# Minibinder design against a predicted Ni,Fe-hydrogenase maturation factor

The target is a predicted Ni,Fe-hydrogenase maturation factor from Clostridium.

Target sequence: MKAKVIALGNILMEDDGIGIRILENIKEELTHNNVESISGETDVEYCISQVKDGDFIFIIDASYNGKVPGTITVASLQDYKCKKKYYTQHSYSFIDLIGVYYKSLTGFIIEIEAASISFKLGLSHNLQNKLKSISKDVLKNIFLRLNDRAWEEK

Starting binder sequence: MLEEMKRLLEEMRELARKVGKGPRLARTLVDAAQYLVRMLEKGVKPDPEEIQENADKIIKAAREEIEESGEKNIEKVFDLFKELVDLVIKELKQ

Computed backbone of the complex, before any changes:
């Protein structure tokens, strides 16, 4: 079993890039703890190639659910599949394909609510101002789940 | 001009498929180009100067990555992206 963090999104589309920006901030700490980081962006085929059955994964992505910008939502991969209301498809195609290719893959999706999406390199002012704190909270959530997993396996 | 943008977008998609594994820039540019085309289809009219400014930043950043890559097909995708952006800006200024 290997733990992996996969960031999705398009950095040319403002807050759609938030997962990528978070991964950039937490990558060093992940490496220090033997957690692989994967900048998947919008490339579903690449993301599939980086994952093996039995891996424990975290997906970091933007969400567009009308919540306060920067709100972090964490759901298990199984719970997430049951709540499909998503109409923009690129971010969630990877999760659907995981279910087709793998039976033992477990993990979580961590969503960060976008403030705005537009043709712009870089985050909105809102998310840029919150980026450091969001990155710390995402990292905390990842390690909380990794610690829970390690305790259960003992 | 919208039909021409759609033809450029489809050509970009075909070239991006040929890039395969490796630089993911081609897919990112295609997705950004698709956004611009869909925006115009829906009648959304952003400020053309903002589009140009952001395109200039993207073009500068992409050129640096292309120089490191050496990949010919991504250069073609990049050139088509620039052409598509020019058409979008022309459409917005009408």
């Amino acid at each position: 079993m290997k733990a992996k963090v996969i960031a999705l999104g398009n950095i040319l589309m403002e807050d759609d890039g938030i997962g990528i920006r978070i991964l950039e901030n937490i990558k060093e700490e992940l490496t220090h703890n033997n957690v692989e980081s994967i900048s998947g962006e919008t490339d579903v085929e690449y993301c599939i190639s980086q994952v093996k059955d039995g891996d424990f994964i975290f997906i970091i992505d933007a969400s567009y659910n009308g919540k306060v910008p920067g709100t972090i939502t964490v759901a298990s991969l199984q719970d997430y599949k049951c709540k499909k209301k998503y109409y923009t498809q690129h971010s969630y195609s990877f999760i659907d394909l995981i279910g087709v290719y793998y039976k033992s893959l477990t993990g979580f999706i961590i969503e960060i609510e976008a403030a705005s999406i537009s043709f712009k390199l870089g985050l909105s002012h809102n998310l840029q101002n919150k980026l450091k704190s969001i990155s710390k909270d995402v990292l905390k959530n990842i390690f909380l789940r990794l610690n829970d997993r390690a305790w259960e396996e003992k | 001009m919208l039909e021409e943008m759609k033809r450029l977008l489809e050509e970009m998609r075909e070239l991006a498929r040929k890039v395969g594994k490796g630089p993911r820039l081609a897919r990112t540019l295609v997705d950004a180009a698709q956004y611009l085309v869909r925006m115009l289809e829906k009648g959304v009219k952003p400020d053309p100067e903002e589009i140009q400014e952001n395109a200039d930043k993207i073009i500068k950043a992409a050129r640096e990555e292309i120089e490191e890559s050496g990949e010919k097909n991504i250069e073609k995708v990049f050139d088509l992206f620039k052409e598509l952006v020019d058409l979008v800006i022309k459409e917005l200024k009408q």

All structures and binding changes here are computed predictions, unconfirmed by measurement.

## Around target D43 and F119

The first candidate makes the swaps R27E+L36F in helix 2 of the starting binder, which serves as the template. R27 forms a salt bridge with target D43, and L36 rests against target F119. Compared with the template, this binder shows a large predicted loss of affinity. F36 still meets F119, but E27 only grazes target T42 and D43, and binder D31 sits near the like-charged target D16. Charge repulsion is a likely cause, though the bulkier F36 may contribute. Neither swap is kept.

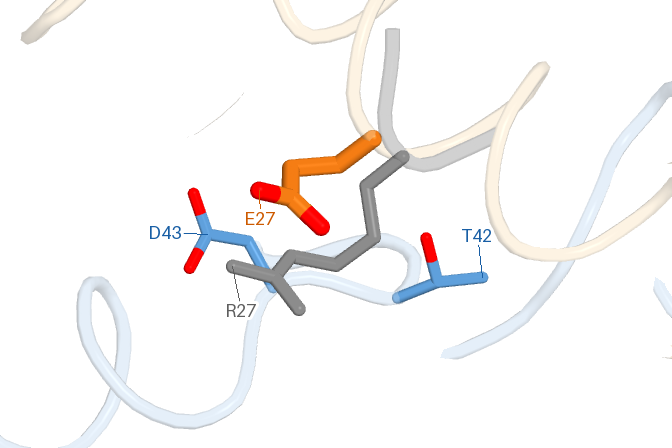
R27E beside target T42 and D43, with the old side chain gray, the new one orange and target residues blue. Throughout, dashed lines are the polar contacts of just the one model drawn; the description keeps to bonds found in a majority of the models.

L36M+N54I changes two neighbours of target F119. L36 touches it, while N54, on helix 3, hydrogen-bonds to its backbone and lies against both it and target K120. The takeaway is that predicted binding deteriorates sharply, so the template stays. The complex cannot be modelled reliably, leaving the new contacts unknown. An isoleucine side chain cannot supply the hydrogen bond, which may be part of the cost.

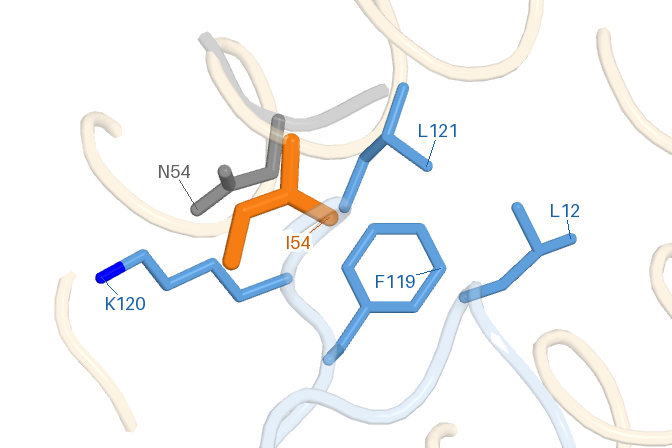
N54I laid onto the template's pose, with target L12, F119, K120 and L121.

L29P+A32P places two prolines in helix 2, where L29 brushes target L12 and A32 sits against target L12 and F119. With these swaps, the modelled hold on the target loosens, and both are dropped. P32 keeps those contacts and adds target M13, but binder R24 loses its salt bridge to target E41. Proline lacks the backbone NH that a helix relies on, so strain in helix 2 is plausible.

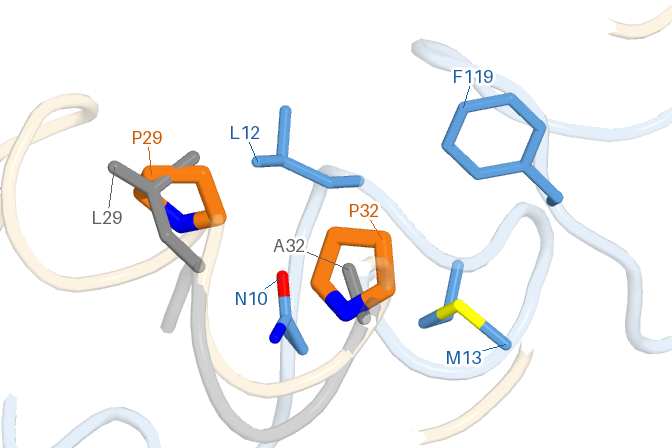
L29P and A32P near target N10, L12, M13 and F119.

L36K+A61L alters the leucine against target F119 and a helix 3 alanine that just reaches target L121. The expectation is that the pair greatly weakens binding, and it is set aside. No dependable binding arrangement emerges. A charged lysine among the nonpolar side chains around F119 is the natural suspect, though the two swaps are not separated here.

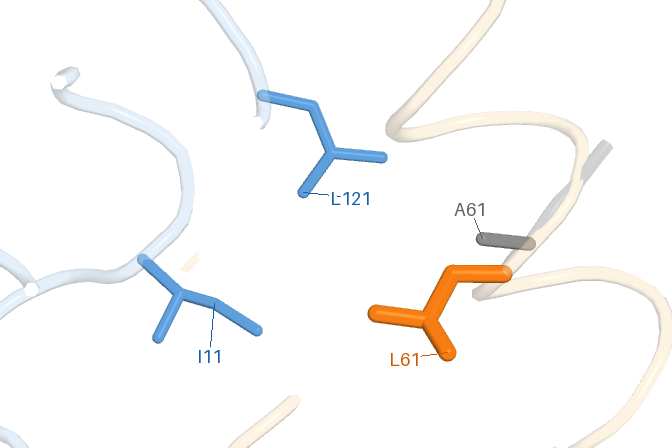
A61L laid onto the template's pose, with target I11 and L121.

## Target S39 to Y46 and the N10 loop

Next comes R24M+L29I+A55V. R24, on helix 2, hydrogen-bonds to the backbone of target S39, forms a salt bridge with target E41 and lies along target D43 and Y46. L29 skims target L12, and A55, on helix 3, touches target F119. Relative to the template, predicted affinity falls, and the swaps are discarded. I29 sits more firmly on L12 and V55 still meets F119, but M24 retains only a glancing contact with E41. Losing the arginine's polar network probably outweighs the added packing.

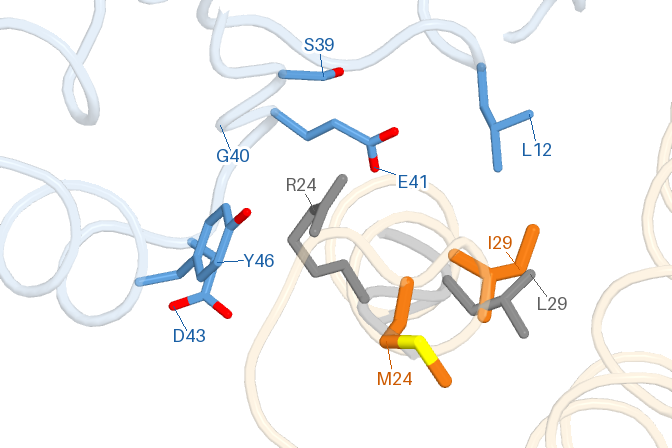
R24M and L29I with target L12, S39, E41, D43 and Y46.

R24H+A55W+F81Y replaces the same arginine and two residues touching target F119: A55 and, on helix 4, F81. Here the computed binding deteriorates severely, leaving the template unchanged. The model finds no convincing placement for the binder. Histidine is shorter than arginine and mostly neutral, and the two enlarged side chains may crowd F119, so any of the three could be responsible.

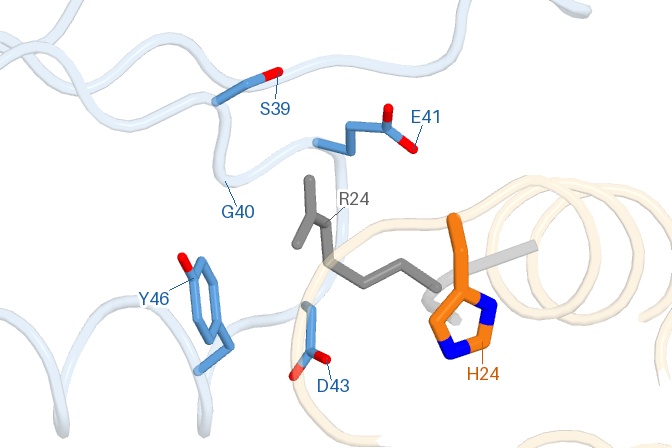
R24H with target S39, G40, E41, D43 and Y46.

T28N+K42R changes two sites on helix 2. T28 makes a backbone hydrogen bond to target N10 and touches target L12, while binder K42 has no lasting target contact. With this pair, the predicted hold tightens, and the candidate becomes the template. N28 preserves both interactions and also nestles against N10, while binder L29 settles onto L12. R42 still makes no stable contact, so a closer fit of asparagine to this loop is the likelier explanation, although neither swap is tested alone.

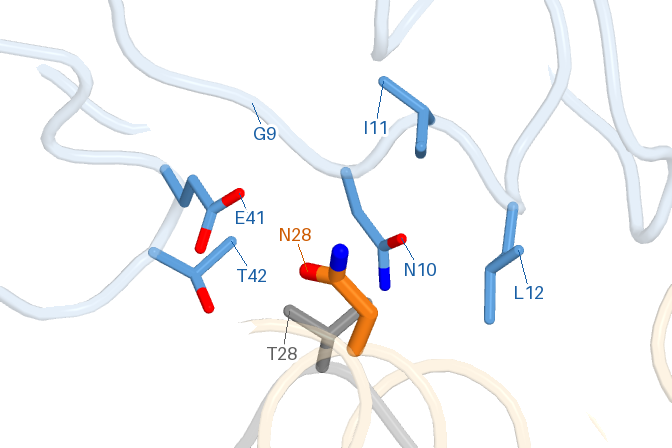
T28N among target N10, L12, E41 and T42.

## The surface around target F119 and L12

N54W+I58W puts two tryptophans on helix 3. N54 bonds to the backbone of target F119, and I58 lies between that residue and target L12. The prediction is that binding weakens greatly, so neither is retained. There is no trustworthy structure to inspect, but two large rings a helical turn apart may not fit against these loops, and the asparagine's amide is gone.

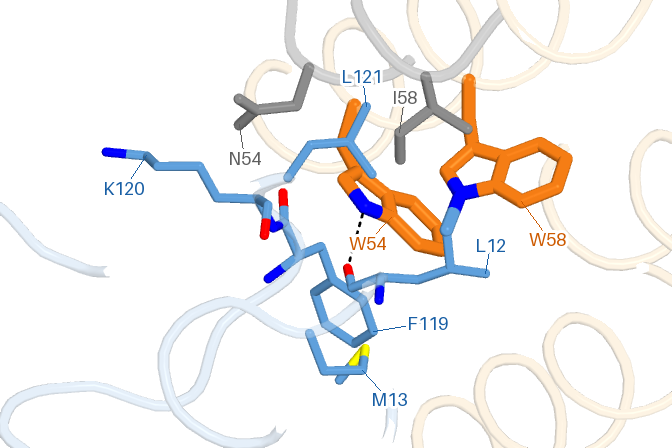
N54W and I58W with target L12, M13, F119, K120 and L121.

L36M+F81Y changes two side chains that meet target F119 from helices 2 and 4. Against the template, the candidate shows a steep drop in predicted affinity and is not kept. Both new residues still touch F119, yet binder I51, N54 and A55 all lose their packing against it. This suggests that even conservative swaps on one side of the binder's pocket can draw F119 away from the other.

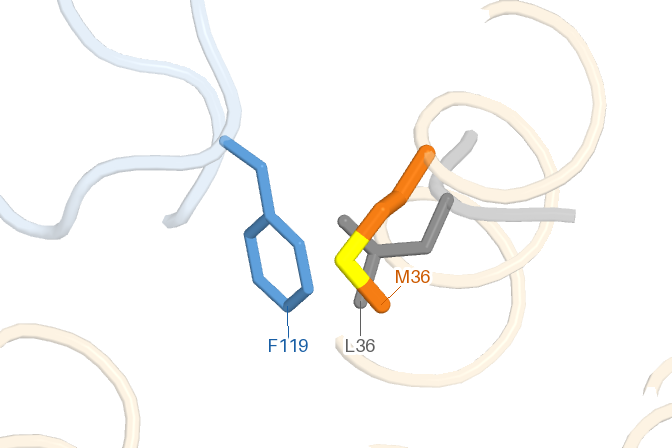
L36M beside target F119.

K21A+L36V shortens a loop lysine that grazes target Y46 and the leucine against target F119. The upshot is that modelled binding deteriorates, and the template stands. A21 has no persistent contact. V36 still reaches F119, but binder Y35 loses its contact there and N54 loses its hydrogen bond to the F119 backbone. The shorter, branched valine may seat the ring differently.

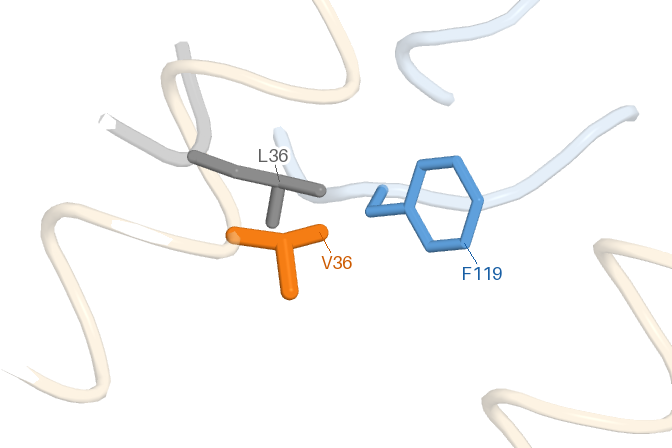
L36V beside target F119.

R27K+N28Y changes the salt-bridge partner of target D43 and the asparagine against target N10 and L12. With these swaps, the computed grip loosens, and the candidate is dropped. K27 touches D43 without a salt bridge. Y28 spreads onto target I11 and E41, while binder L29 loses its packing on L12. The tyrosine may gain its wider footprint at the expense of its neighbours.

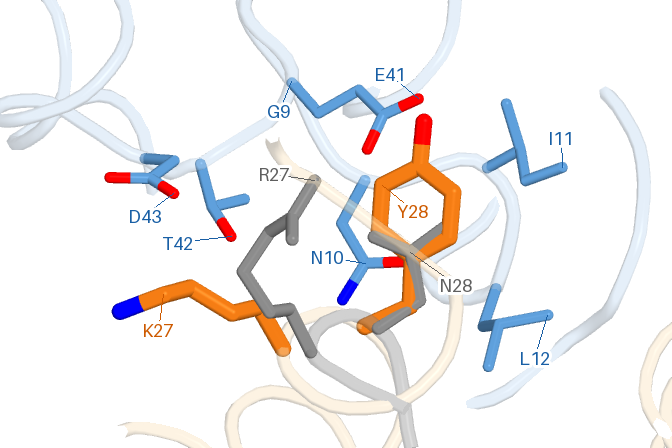
R27K and N28Y with target N10, I11, L12, E41 and D43.

L36W+N54W replaces both the leucine touching target F119 and the asparagine bonded to its backbone. The pair is expected to weaken binding substantially and goes no further. The binder takes up no well-defined position on the target. Overfilling the space around F119 is a reasonable guess.

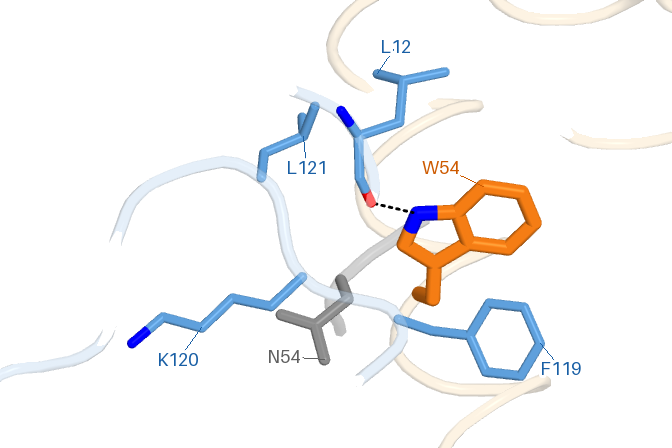
N54W with target L12, F119, K120 and L121.

N28V+N54W pairs that same helix 3 swap with a valine where N28 meets target N10 and L12. Compared with the template, predicted affinity is much lower, and both swaps are rejected. The binder shifts, and V28 keeps L12 but loses N10. W54 bonds to the L12 backbone and touches target M13, F119, K120 and L121, while binder A32 and Y35 come off F119. The tryptophan seems to find room only by displacing existing contacts.

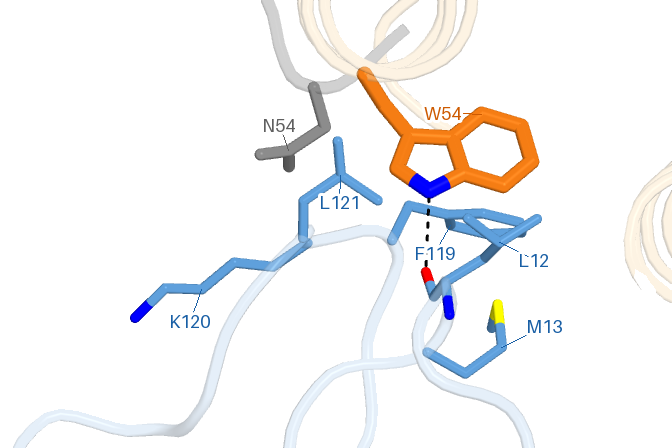
N54W with target L12, M13, F119, K120 and L121.

## Target D43 and the S118 to L121 loop

R27K+A61L combines two swaps seen earlier with other partners. R27 pairs with target D43, and A61 lightly touches target L121. The takeaway is that predicted binding improves, making this the template. K27 forms a salt bridge with D43, and L61 rests firmly on L121. Binder P23 gains contacts with target G40, E41 and Y46, while A55 eases off target F119. Added nonpolar contact with the charge pair preserved is a plausible reason. The earlier losses with these swaps may therefore owe more to N28Y and L36K.

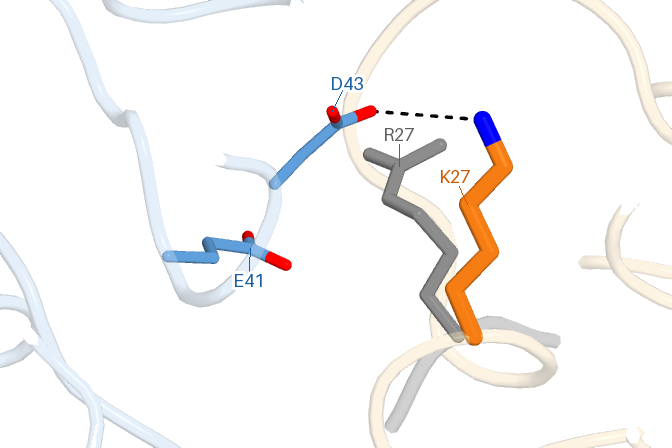
R27K near target E41 and D43.

G22L+D31V+N54H spans a loop and two helices. G22 skims target D43 and Y46, and D31 skims target N10 and T42. In this template, N54 bonds to the backbones of both target F119 and L121. With the three swaps, the modelled hold loosens markedly, and none is carried forward. H54 still touches target F119 and K120 but makes neither hydrogen bond, while L22 and V31 offer little or no contact. The missing bonds probably matter, and replacing glycine may also strain the loop, where binder P23 loses its target contacts.

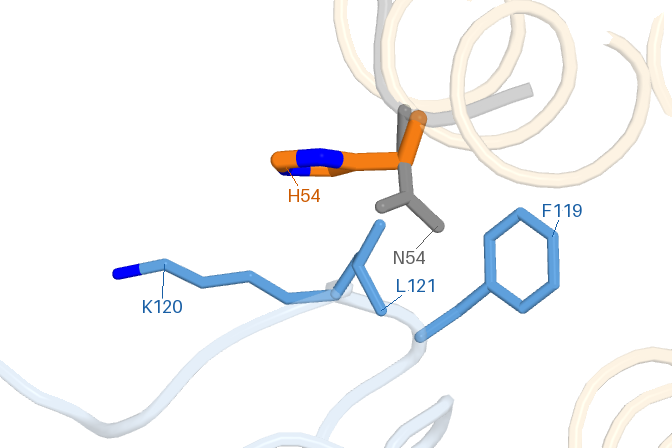
N54H with target F119, K120 and L121.

In Y35F+I51F+A62S, the outgoing Y35 lies against target M13 and S118. On helix 3, I51 only just reaches target F119, and A62 has no regular contact. The result is better predicted binding, and the candidate becomes the template. F35 keeps the tyrosine's contacts, F51 presses against F119, and S62 stays out of the interface. Binder R24 and K27 gain hydrogen bonds to target S39 and T42, respectively, as P23 withdraws. Aromatic packing from F51 is an appealing explanation, but no candidate isolates it.

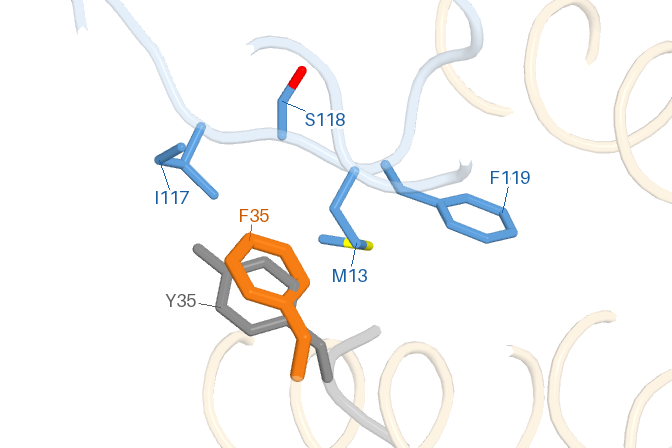
Y35F with target M13, I117, S118 and F119.

Q34N+A55I shortens a helix 2 glutamine that hydrogen-bonds to target Q89 and enlarges an alanine now in faint contact with target F119. The expectation is much weaker binding, so the template is retained. I55 gains packing against F119, but N34 no longer reaches Q89. Binder K27 also loses its salt bridge to target D43, and both K27 and N28 lose backbone hydrogen bonds to target T42. The shorter amide, extra bulk in the pocket, or both may unseat these polar contacts.

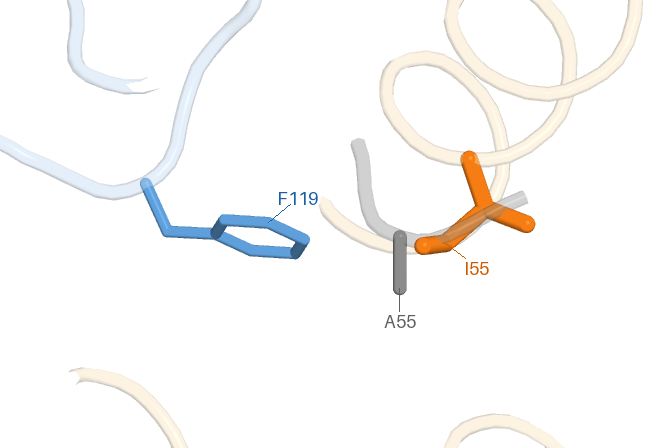
A55I beside target F119.

## The whole interface

The best design carries R27K+T28N+Y35F+K42R+I51F+A61L+A62S. It is predicted to bind far better than the starting binder, and its interface is modelled with confidence.

Final binder sequence: MLEEMKRLLEEMRELARKVGKGPRLAKNLVDAAQFLVRMLERGVKPDPEEFQENADKIIKLSREEIEESGEKNIEKVFDLFKELVDLVIKELKQ

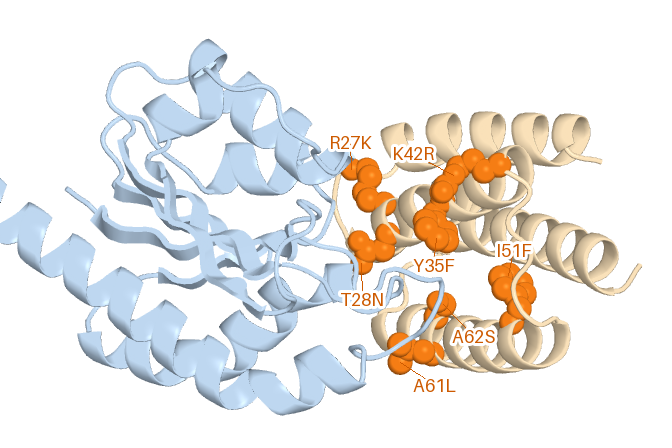
The final complex, with the target pale blue, the binder pale orange and side chains that differ from the start as orange spheres.

The predictions favor a snug, nonpolar pocket for target F119, lined by binder A32, L36, F51 and F81, with a small alanine at 55. Around it they favor an aromatic ring at 35 against target M13 and S118, I58 between target L12 and the F119 loop, and a leucine at 61 reaching target L121. Asparagine at 54 supplies a hydrogen bond to the F119 backbone. Every candidate that replaces L36, N54 or A55 has weaker predicted binding, though always with other swaps present.

On the polar side, the predictions favor arginine at 24 against target S39, E41, D43 and Y46, and a positive charge at 27 opposite D43. They also favor asparagine at 28, which in the final model hydrogen-bonds to target N10, E41 and T42, and a glutamine at 34 long enough to reach target Q89. They argue against an acid facing D43, proline within helix 2, tryptophan or charge in the F119 pocket, and larger side chains that gain contacts by giving up existing hydrogen bonds.